# Mutational analysis of an antibody Fv designed against an Archangium ferredoxin domain

The target was a (2Fe-2S) ferredoxin domain-containing protein from Archangium, modelled with this sequence: MSEPKEVQPRWEGLVFVCRKCMKRAGAEDVRSTLKEELGRGVRVVRSSCLKLCPKGRVTVVVGSGEGMRCLLVDPEEDADSLVRAVSRALGRPPE

The starting binder was an antibody Fv: VH: QVQLVQSGAEVKKPGASVKVSCKAFGYTKNARYMHWVRQAPGQGLEWVGWINLNSGATNYAQKFQGRVTMTRDTSISTAYMELSRLRSDDTAVYYCARGPNRPGNNIIWGQGTMVTVSS VL: DIQMTQSPSSVSASVGDRVTIACRASESTFDFLNWYQQRPGKAPQLLIYAATNLQSGVPSRFSGSGSGTDFTLTINSLQPEDFATYYCQQRFSLPRTFGGGTKLEIK

The target site comprised a partly helical stretch from Arg24 to Asp29, a basic loop from Pro54 to Arg57, the strand residue Leu72, and an acidic loop from Asp74 to Asp78 leading toward Ser81. Binder residues are labelled heavy or light and numbered sequentially along each chain. All structures and binding outcomes were computed, not measured. Each candidate was made from the template, the best design up to that point.

## Tyrosine in place of heavy Asn54 and Arg102, arginine in place of heavy Pro100

Heavy Asn54 in CDR-H2 and Pro100 in CDR-H3 only grazed target Asp29 and Glu76, respectively. Heavy Arg102 rested against target Asp78, near the like charge of Arg84. Predicted binding was far weaker, and the candidate could not be placed reliably on the target. Losing proline may have loosened CDR-H3, but the three effects could not be separated.

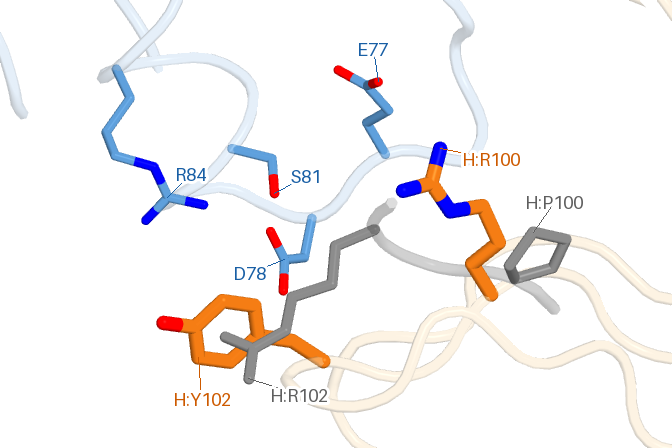
Tyrosine in place of heavy Arg102 and arginine in place of heavy Pro100, overlaid on the template pose (old side chains gray, new orange), with target Asp78 and Arg84 in blue. Only one of the repeated predictions is pictured each time, with dashes for its possible hydrogen bonds; the text follows the consensus of the predictions, so the two can differ.

## Glutamate in place of heavy Ser55, histidine in place of light Leu94

Heavy Ser55 in CDR-H2 just reached target Gly26, while light Leu94 in CDR-L3 lay against target Lys55 and Gly56. The candidate was far inferior by the score and had no dependable pose. Added negative charge near target Asp29, or loss of a hydrophobic contact, may have been responsible.

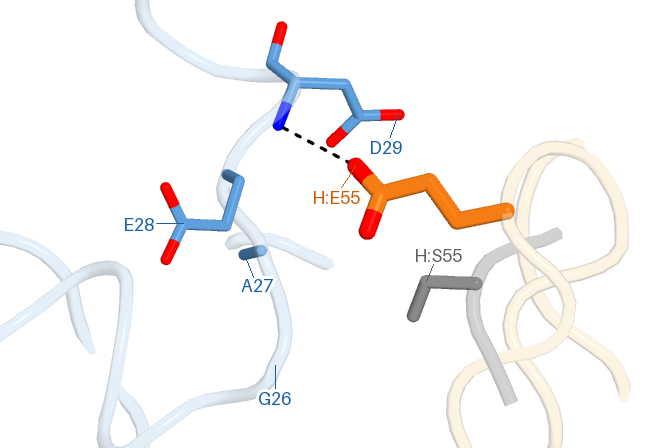
Glutamate in place of heavy Ser55, beside target Gly26, Glu28 and Asp29.

## Glutamine in place of heavy Arg32, aspartate in place of heavy Asn54, leucine in place of light Phe32

Heavy Arg32 in CDR-H1 formed a salt bridge with target Asp29 and hydrogen bonds to the Pro75 and Glu77 backbone. Heavy Asn54 brushed Asp29, and light Phe32 in CDR-L1 packed against target Arg57. Predicted binding was weaker. Glutamine and leucine kept only marginal contact, aspartate made no steady contact, and light Arg96 lost its hydrogen bond to target Gly56. Removing a positive charge and adding a negative one near Asp29 probably contributed.

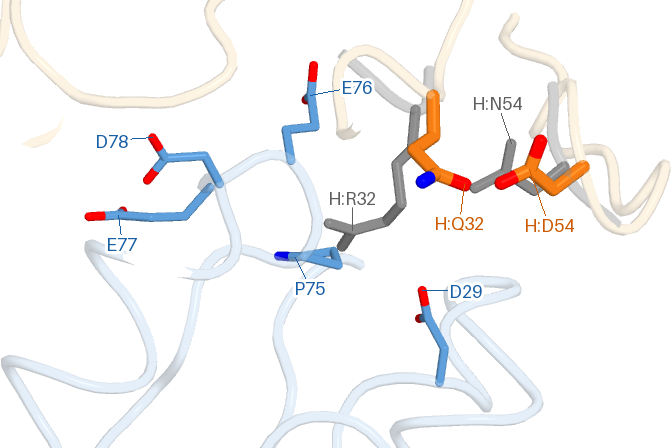
Glutamine in place of heavy Arg32 and aspartate in place of heavy Asn54, with target Asp29 and Pro75 to Asp78.

## Tyrosine in place of heavy Asn52, arginine in place of light Phe30, aspartate in place of light Ser93

Heavy Asn52 in CDR-H2 hydrogen-bonded to the target Gly26 backbone. Light Phe30 in CDR-L1 covered target Leu72, and light Ser93 in CDR-L3 scarcely met target Lys55. This combination was far inferior by the score, with an uncertain pose. Tyrosine may have been too bulky beside Gly26, or arginine poorly matched to leucine.

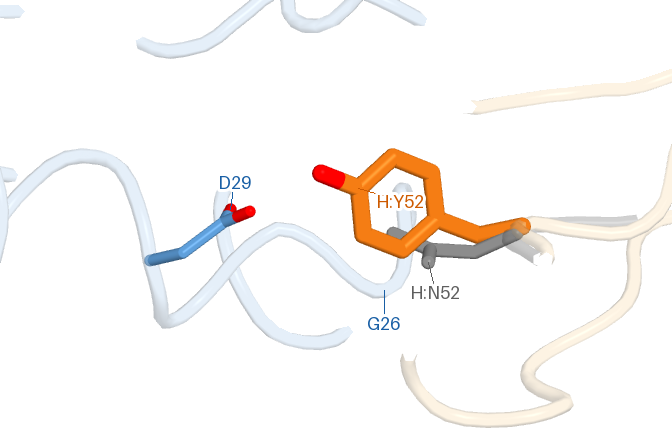
Tyrosine in place of heavy Asn52, overlaid on the template pose near target Gly26 and Asp29.

## Lysine in place of heavy Arg32, aspartate in place of light Leu94, tyrosine in place of light Arg96

Heavy Arg32 paired with target Asp29, and light Leu94 contacted the basic loop. Light Arg96 in CDR-L3 formed a salt bridge with target Asp74 and a hydrogen bond to the Gly56 backbone. Predicted binding was much weaker, and no reliable complex emerged. Both light mutations made CDR-L3 less positive, plausibly a disadvantage near the acidic loop.

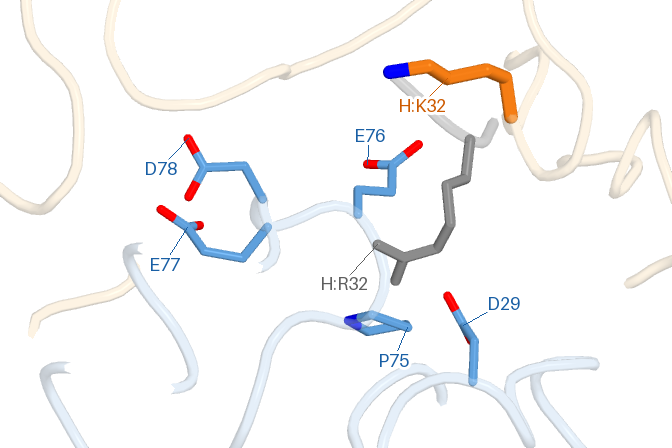
Lysine in place of heavy Arg32, with target Asp29 and Pro75 to Asp78.

## Methionine in place of light Phe32, proline in place of light Phe92

Both rings lay against target Arg57, and light Phe92 in CDR-L3 also touched target Pro54 and Leu72. The candidate was inferior by the score, and its placement was unresolved. Lost packing or a backbone constrained by proline could have explained the decline.

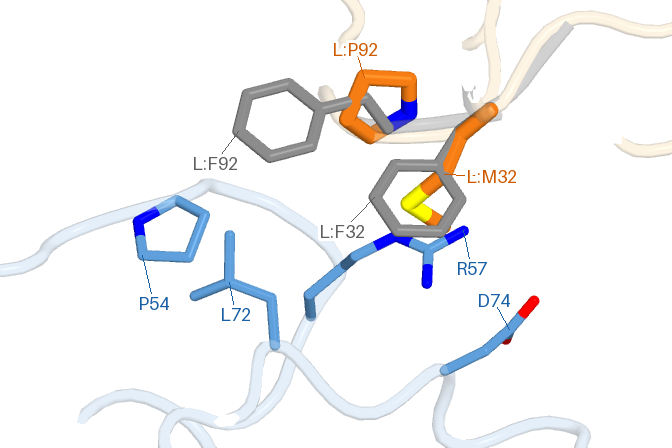
Proline in place of light Phe92 and methionine in place of light Phe32, overlaid on the template pose near target Pro54, Arg57 and Leu72.

## Glutamate in place of light Leu94

Light Leu94, which rested on target Lys55 and Gly56, was mutated alone. Predicted binding became weaker. Glutamate kept both contacts and added a backbone hydrogen bond with Lys55, but formed no salt bridge. Heavy Tyr33 lost its bond to target Gly26, and heavy Trp50 its packing against target Pro75 and Glu76. An uncompensated charge probably suited this position less than a hydrophobic side chain.

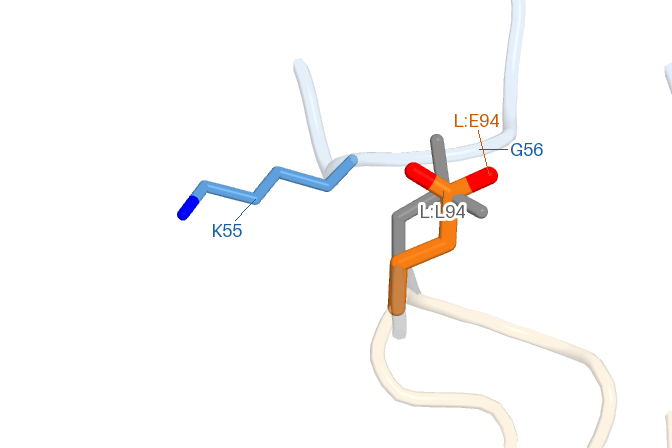
Glutamate in place of light Leu94, beside target Lys55 and Gly56.

## Histidine in place of heavy Tyr33, glycine in place of light Leu94

Heavy Tyr33 in CDR-H1 spanned two target segments, bonding to the Ala25 and Gly26 backbone while lying against Pro75 and Glu76. Light Leu94 met the basic loop. By the score the candidate was far inferior, and its pose was unreliable. Histidine probably lacked tyrosine's reach, while glycine offered no side chain for packing.

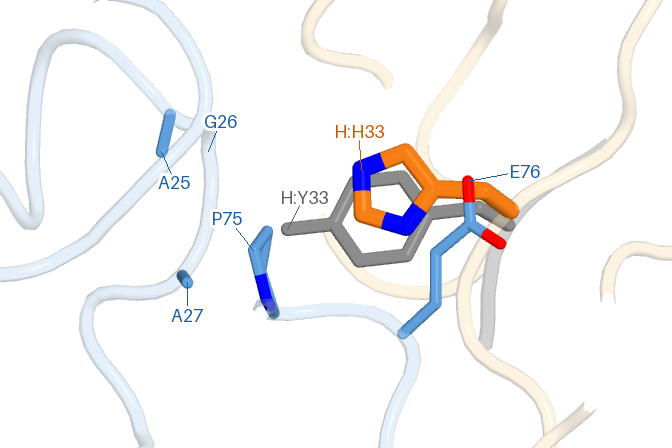
Histidine in place of heavy Tyr33, with target Ala25, Gly26, Pro75 and Glu76.

## Threonine in place of heavy Arg32, leucine in place of heavy Asn101, aspartate in place of heavy Arg102

Heavy Arg32 engaged target Asp29. In CDR-H3, heavy Asn101 shared a backbone hydrogen bond with target Asp78, which heavy Arg102 also touched. Predicted binding was far weaker, with no well-defined complex. Removing two positive charges and adding a carboxylate likely worked against this acidic surface.

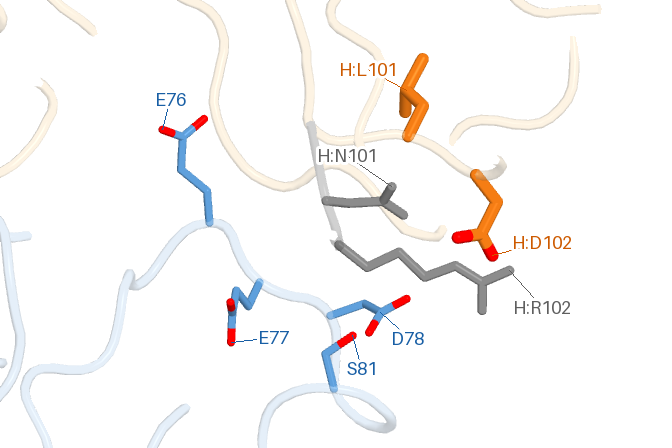
Aspartate in place of heavy Arg102 and leucine in place of heavy Asn101, overlaid on the template pose near target Glu76 to Asp78.

## Leucine in place of heavy Trp50 and Pro100, tryptophan in place of light Phe30

Heavy Trp50 in CDR-H2 lay across target Ala25, Pro75 and Glu76. Heavy Pro100 grazed Glu76, and light Phe30 contacted target Leu72. The candidate proved inferior by the score and could not be positioned with confidence. Leucine may have been too small to replace the indole surface, although that mutation was not isolated.

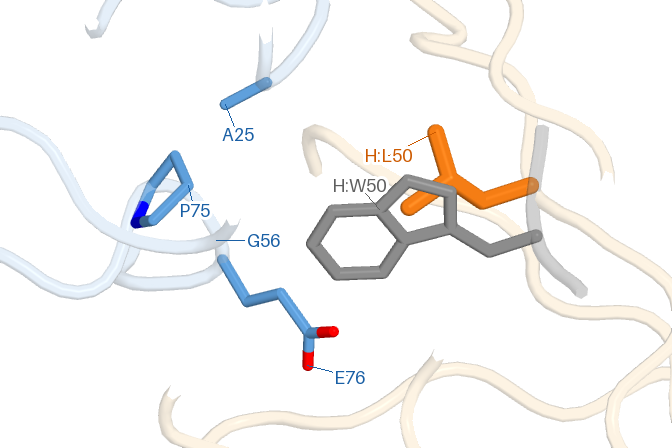
Leucine in place of heavy Trp50, with target Ala25, Pro75 and Glu76.

## Tyrosine in place of heavy Arg32

This single mutation replaced the arginine linking target Asp29 to the backbone of the acidic loop. Predicted binding was weaker, and the pose became uncertain. Tyrosine cannot form the salt bridge, which suggested that a positive charge mattered here.

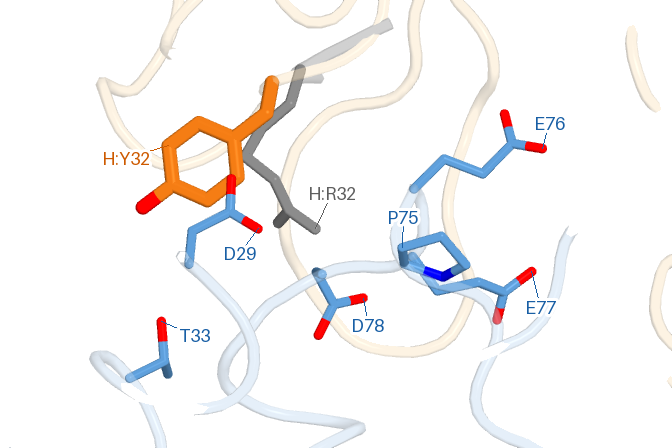
Tyrosine in place of heavy Arg32, near target Asp29, Thr33 and Pro75 to Asp78.

## Asparagine in place of heavy Ser55

Heavy Ser55 made only glancing contact with target Gly26. With asparagine, predicted binding was stronger, and the candidate became the template. The new residue hydrogen-bonded to the Gly26 backbone, and heavy Asn52 and Asn54 gained bonds to target Asp29, although light Phe92 lost its packing against target Arg57. The neutral amide probably supplied reach that serine lacked, without the charge of the glutamate tried earlier.

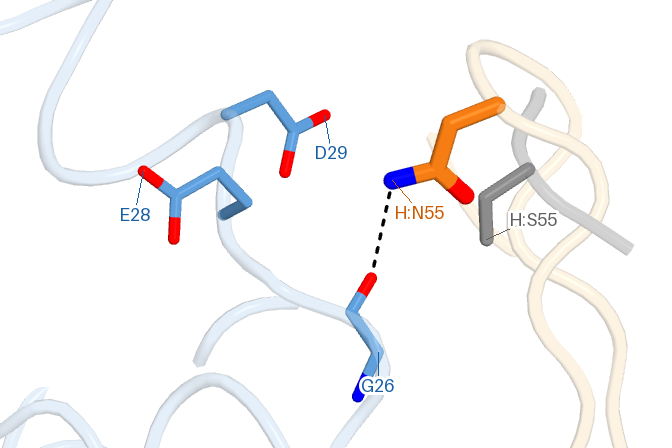
Asparagine in place of heavy Ser55, beside target Gly26, Glu28 and Asp29.

## Leucine in place of light Phe92, phenylalanine in place of light Leu94

In the new template, light Phe92 contacted target Pro54, and light Leu94 contacted target Lys55 and Gly56. The exchange was superior by the score, and both mutations were carried forward. Light Leu92 retained the Pro54 contact and gained a backbone hydrogen bond with Gly56, against which light Phe94 now lay. Heavy Tyr33 and Trp50 lost the same contacts as with glutamate at light position 94, so those appeared dispensable. CDR-L3 may have fitted the basic loop more closely, but neither mutation could be credited alone.

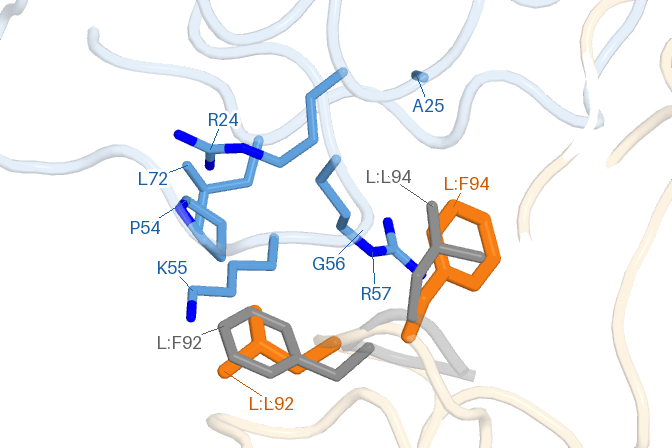
Leucine in place of light Phe92 and phenylalanine in place of light Leu94, with target Ala25 and Pro54 to Arg57.

## Tyrosine in place of light Arg96

Light Arg96 now formed salt bridges with target Asp74 and Glu76 and bonded to the Gly56 backbone, despite lying near target Arg57. Predicted binding was far weaker. Tyrosine preserved the Gly56 contacts but neither salt bridge, and heavy Asn101 lost a hydrogen bond to target Asp78. Charge pairing therefore seemed to be the arginine's main contribution, outweighing any repulsion from Arg57.

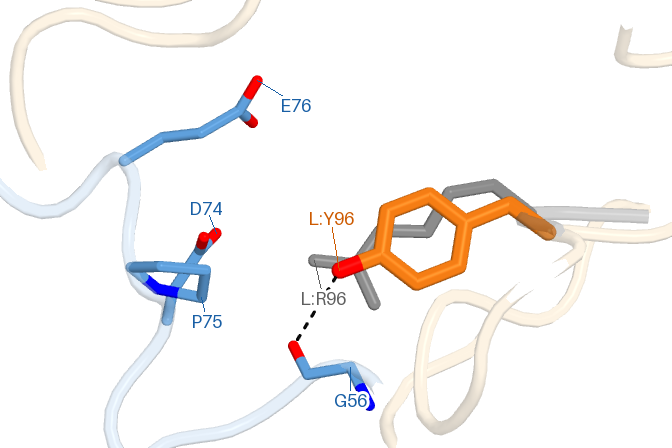
Tyrosine in place of light Arg96, with target Gly56, Asp74 and Glu76.

## Lysine in place of heavy Arg32, tyrosine in place of light Phe30, aspartate in place of light Ser93

Heavy Arg32 touched target Ala27, paired with Asp29 and bonded to the Pro75 backbone. Light Phe30 covered target Leu72, and light Ser93 skimmed the basic loop. The candidate was superior by the score and replaced the template. Lysine kept the Asp29 and Pro75 interactions and contacted target Glu76, tyrosine stayed on Leu72, and aspartate packed against target Lys55 and bonded to its backbone. Heavy Gly99 also gained a bond to Glu76, and light Phe94 reached target Ala25.

These added contacts plausibly explained the gain, though no mutation was isolated. The same lysine and aspartate had each appeared in a far inferior candidate, suggesting that the accompanying mutations or the earlier template accounted for those results.

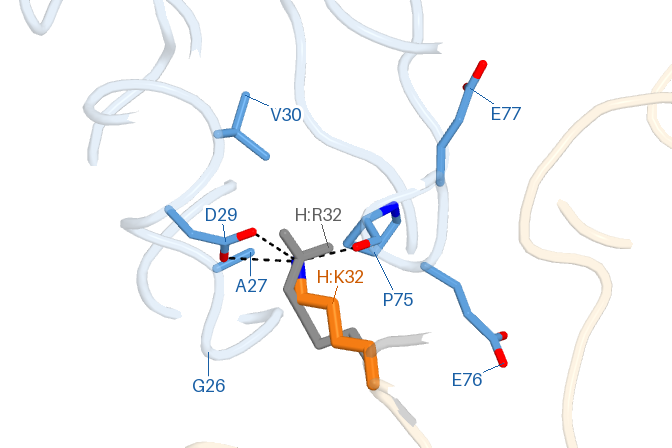
Lysine in place of heavy Arg32, with target Ala27, Asp29, Pro75 and Glu76.

## The resulting design and the preferences of the target

The best design carried heavy Lys32 and Asn55 with light Tyr30, Leu92, Asp93 and Phe94. Its predicted binding was far stronger than that of the starting Fv, and its interface was modelled with confidence. Its sequence was: VH: QVQLVQSGAEVKKPGASVKVSCKAFGYTKNAKYMHWVRQAPGQGLEWVGWINLNNGATNYAQKFQGRVTMTRDTSISTAYMELSRLRSDDTAVYYCARGPNRPGNNIIWGQGTMVTVSS VL: DIQMTQSPSSVSASVGDRVTIACRASESTYDFLNWYQQRPGKAPQLLIYAATNLQSGVPSRFSGSGSGTDFTLTINSLQPEDFATYYCQQRLDFPRTFGGGTKLEIK

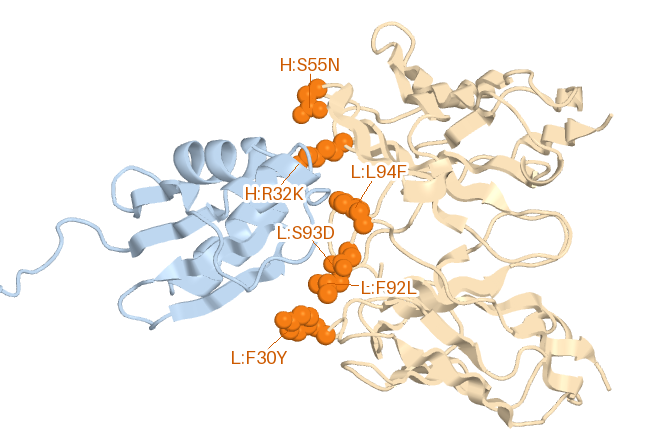
The final complex, with the target pale blue, the binder pale orange and the mutated side chains as orange spheres.

The predictions favored positive side chains opposite the target's aspartates: light Arg96 at Asp74, lysine or arginine at heavy position 32 for Asp29 and, less certainly, heavy Arg102 at Asp78. They favored neutral hydrogen-bonding groups along the target Ala25 and Gly26 backbone, supplied by heavy Tyr33, Asn52 and Asn55, while heavy His35 and Asn101 bonded to the acidic loop. Packing came from aromatic residues at heavy position 50 and light positions 30 and 32, and from hydrophobic residues at light positions 92 and 94, with aspartate accommodated between them beside target Lys55.

The clearest changes to avoid were replacing the positive charge at heavy position 32 or light position 96 with tyrosine, and placing an acid at light position 94. Shrinking heavy Tyr33, heavy Trp50 or light Phe32 was also disfavored in the predictions, although each was tested only alongside other mutations.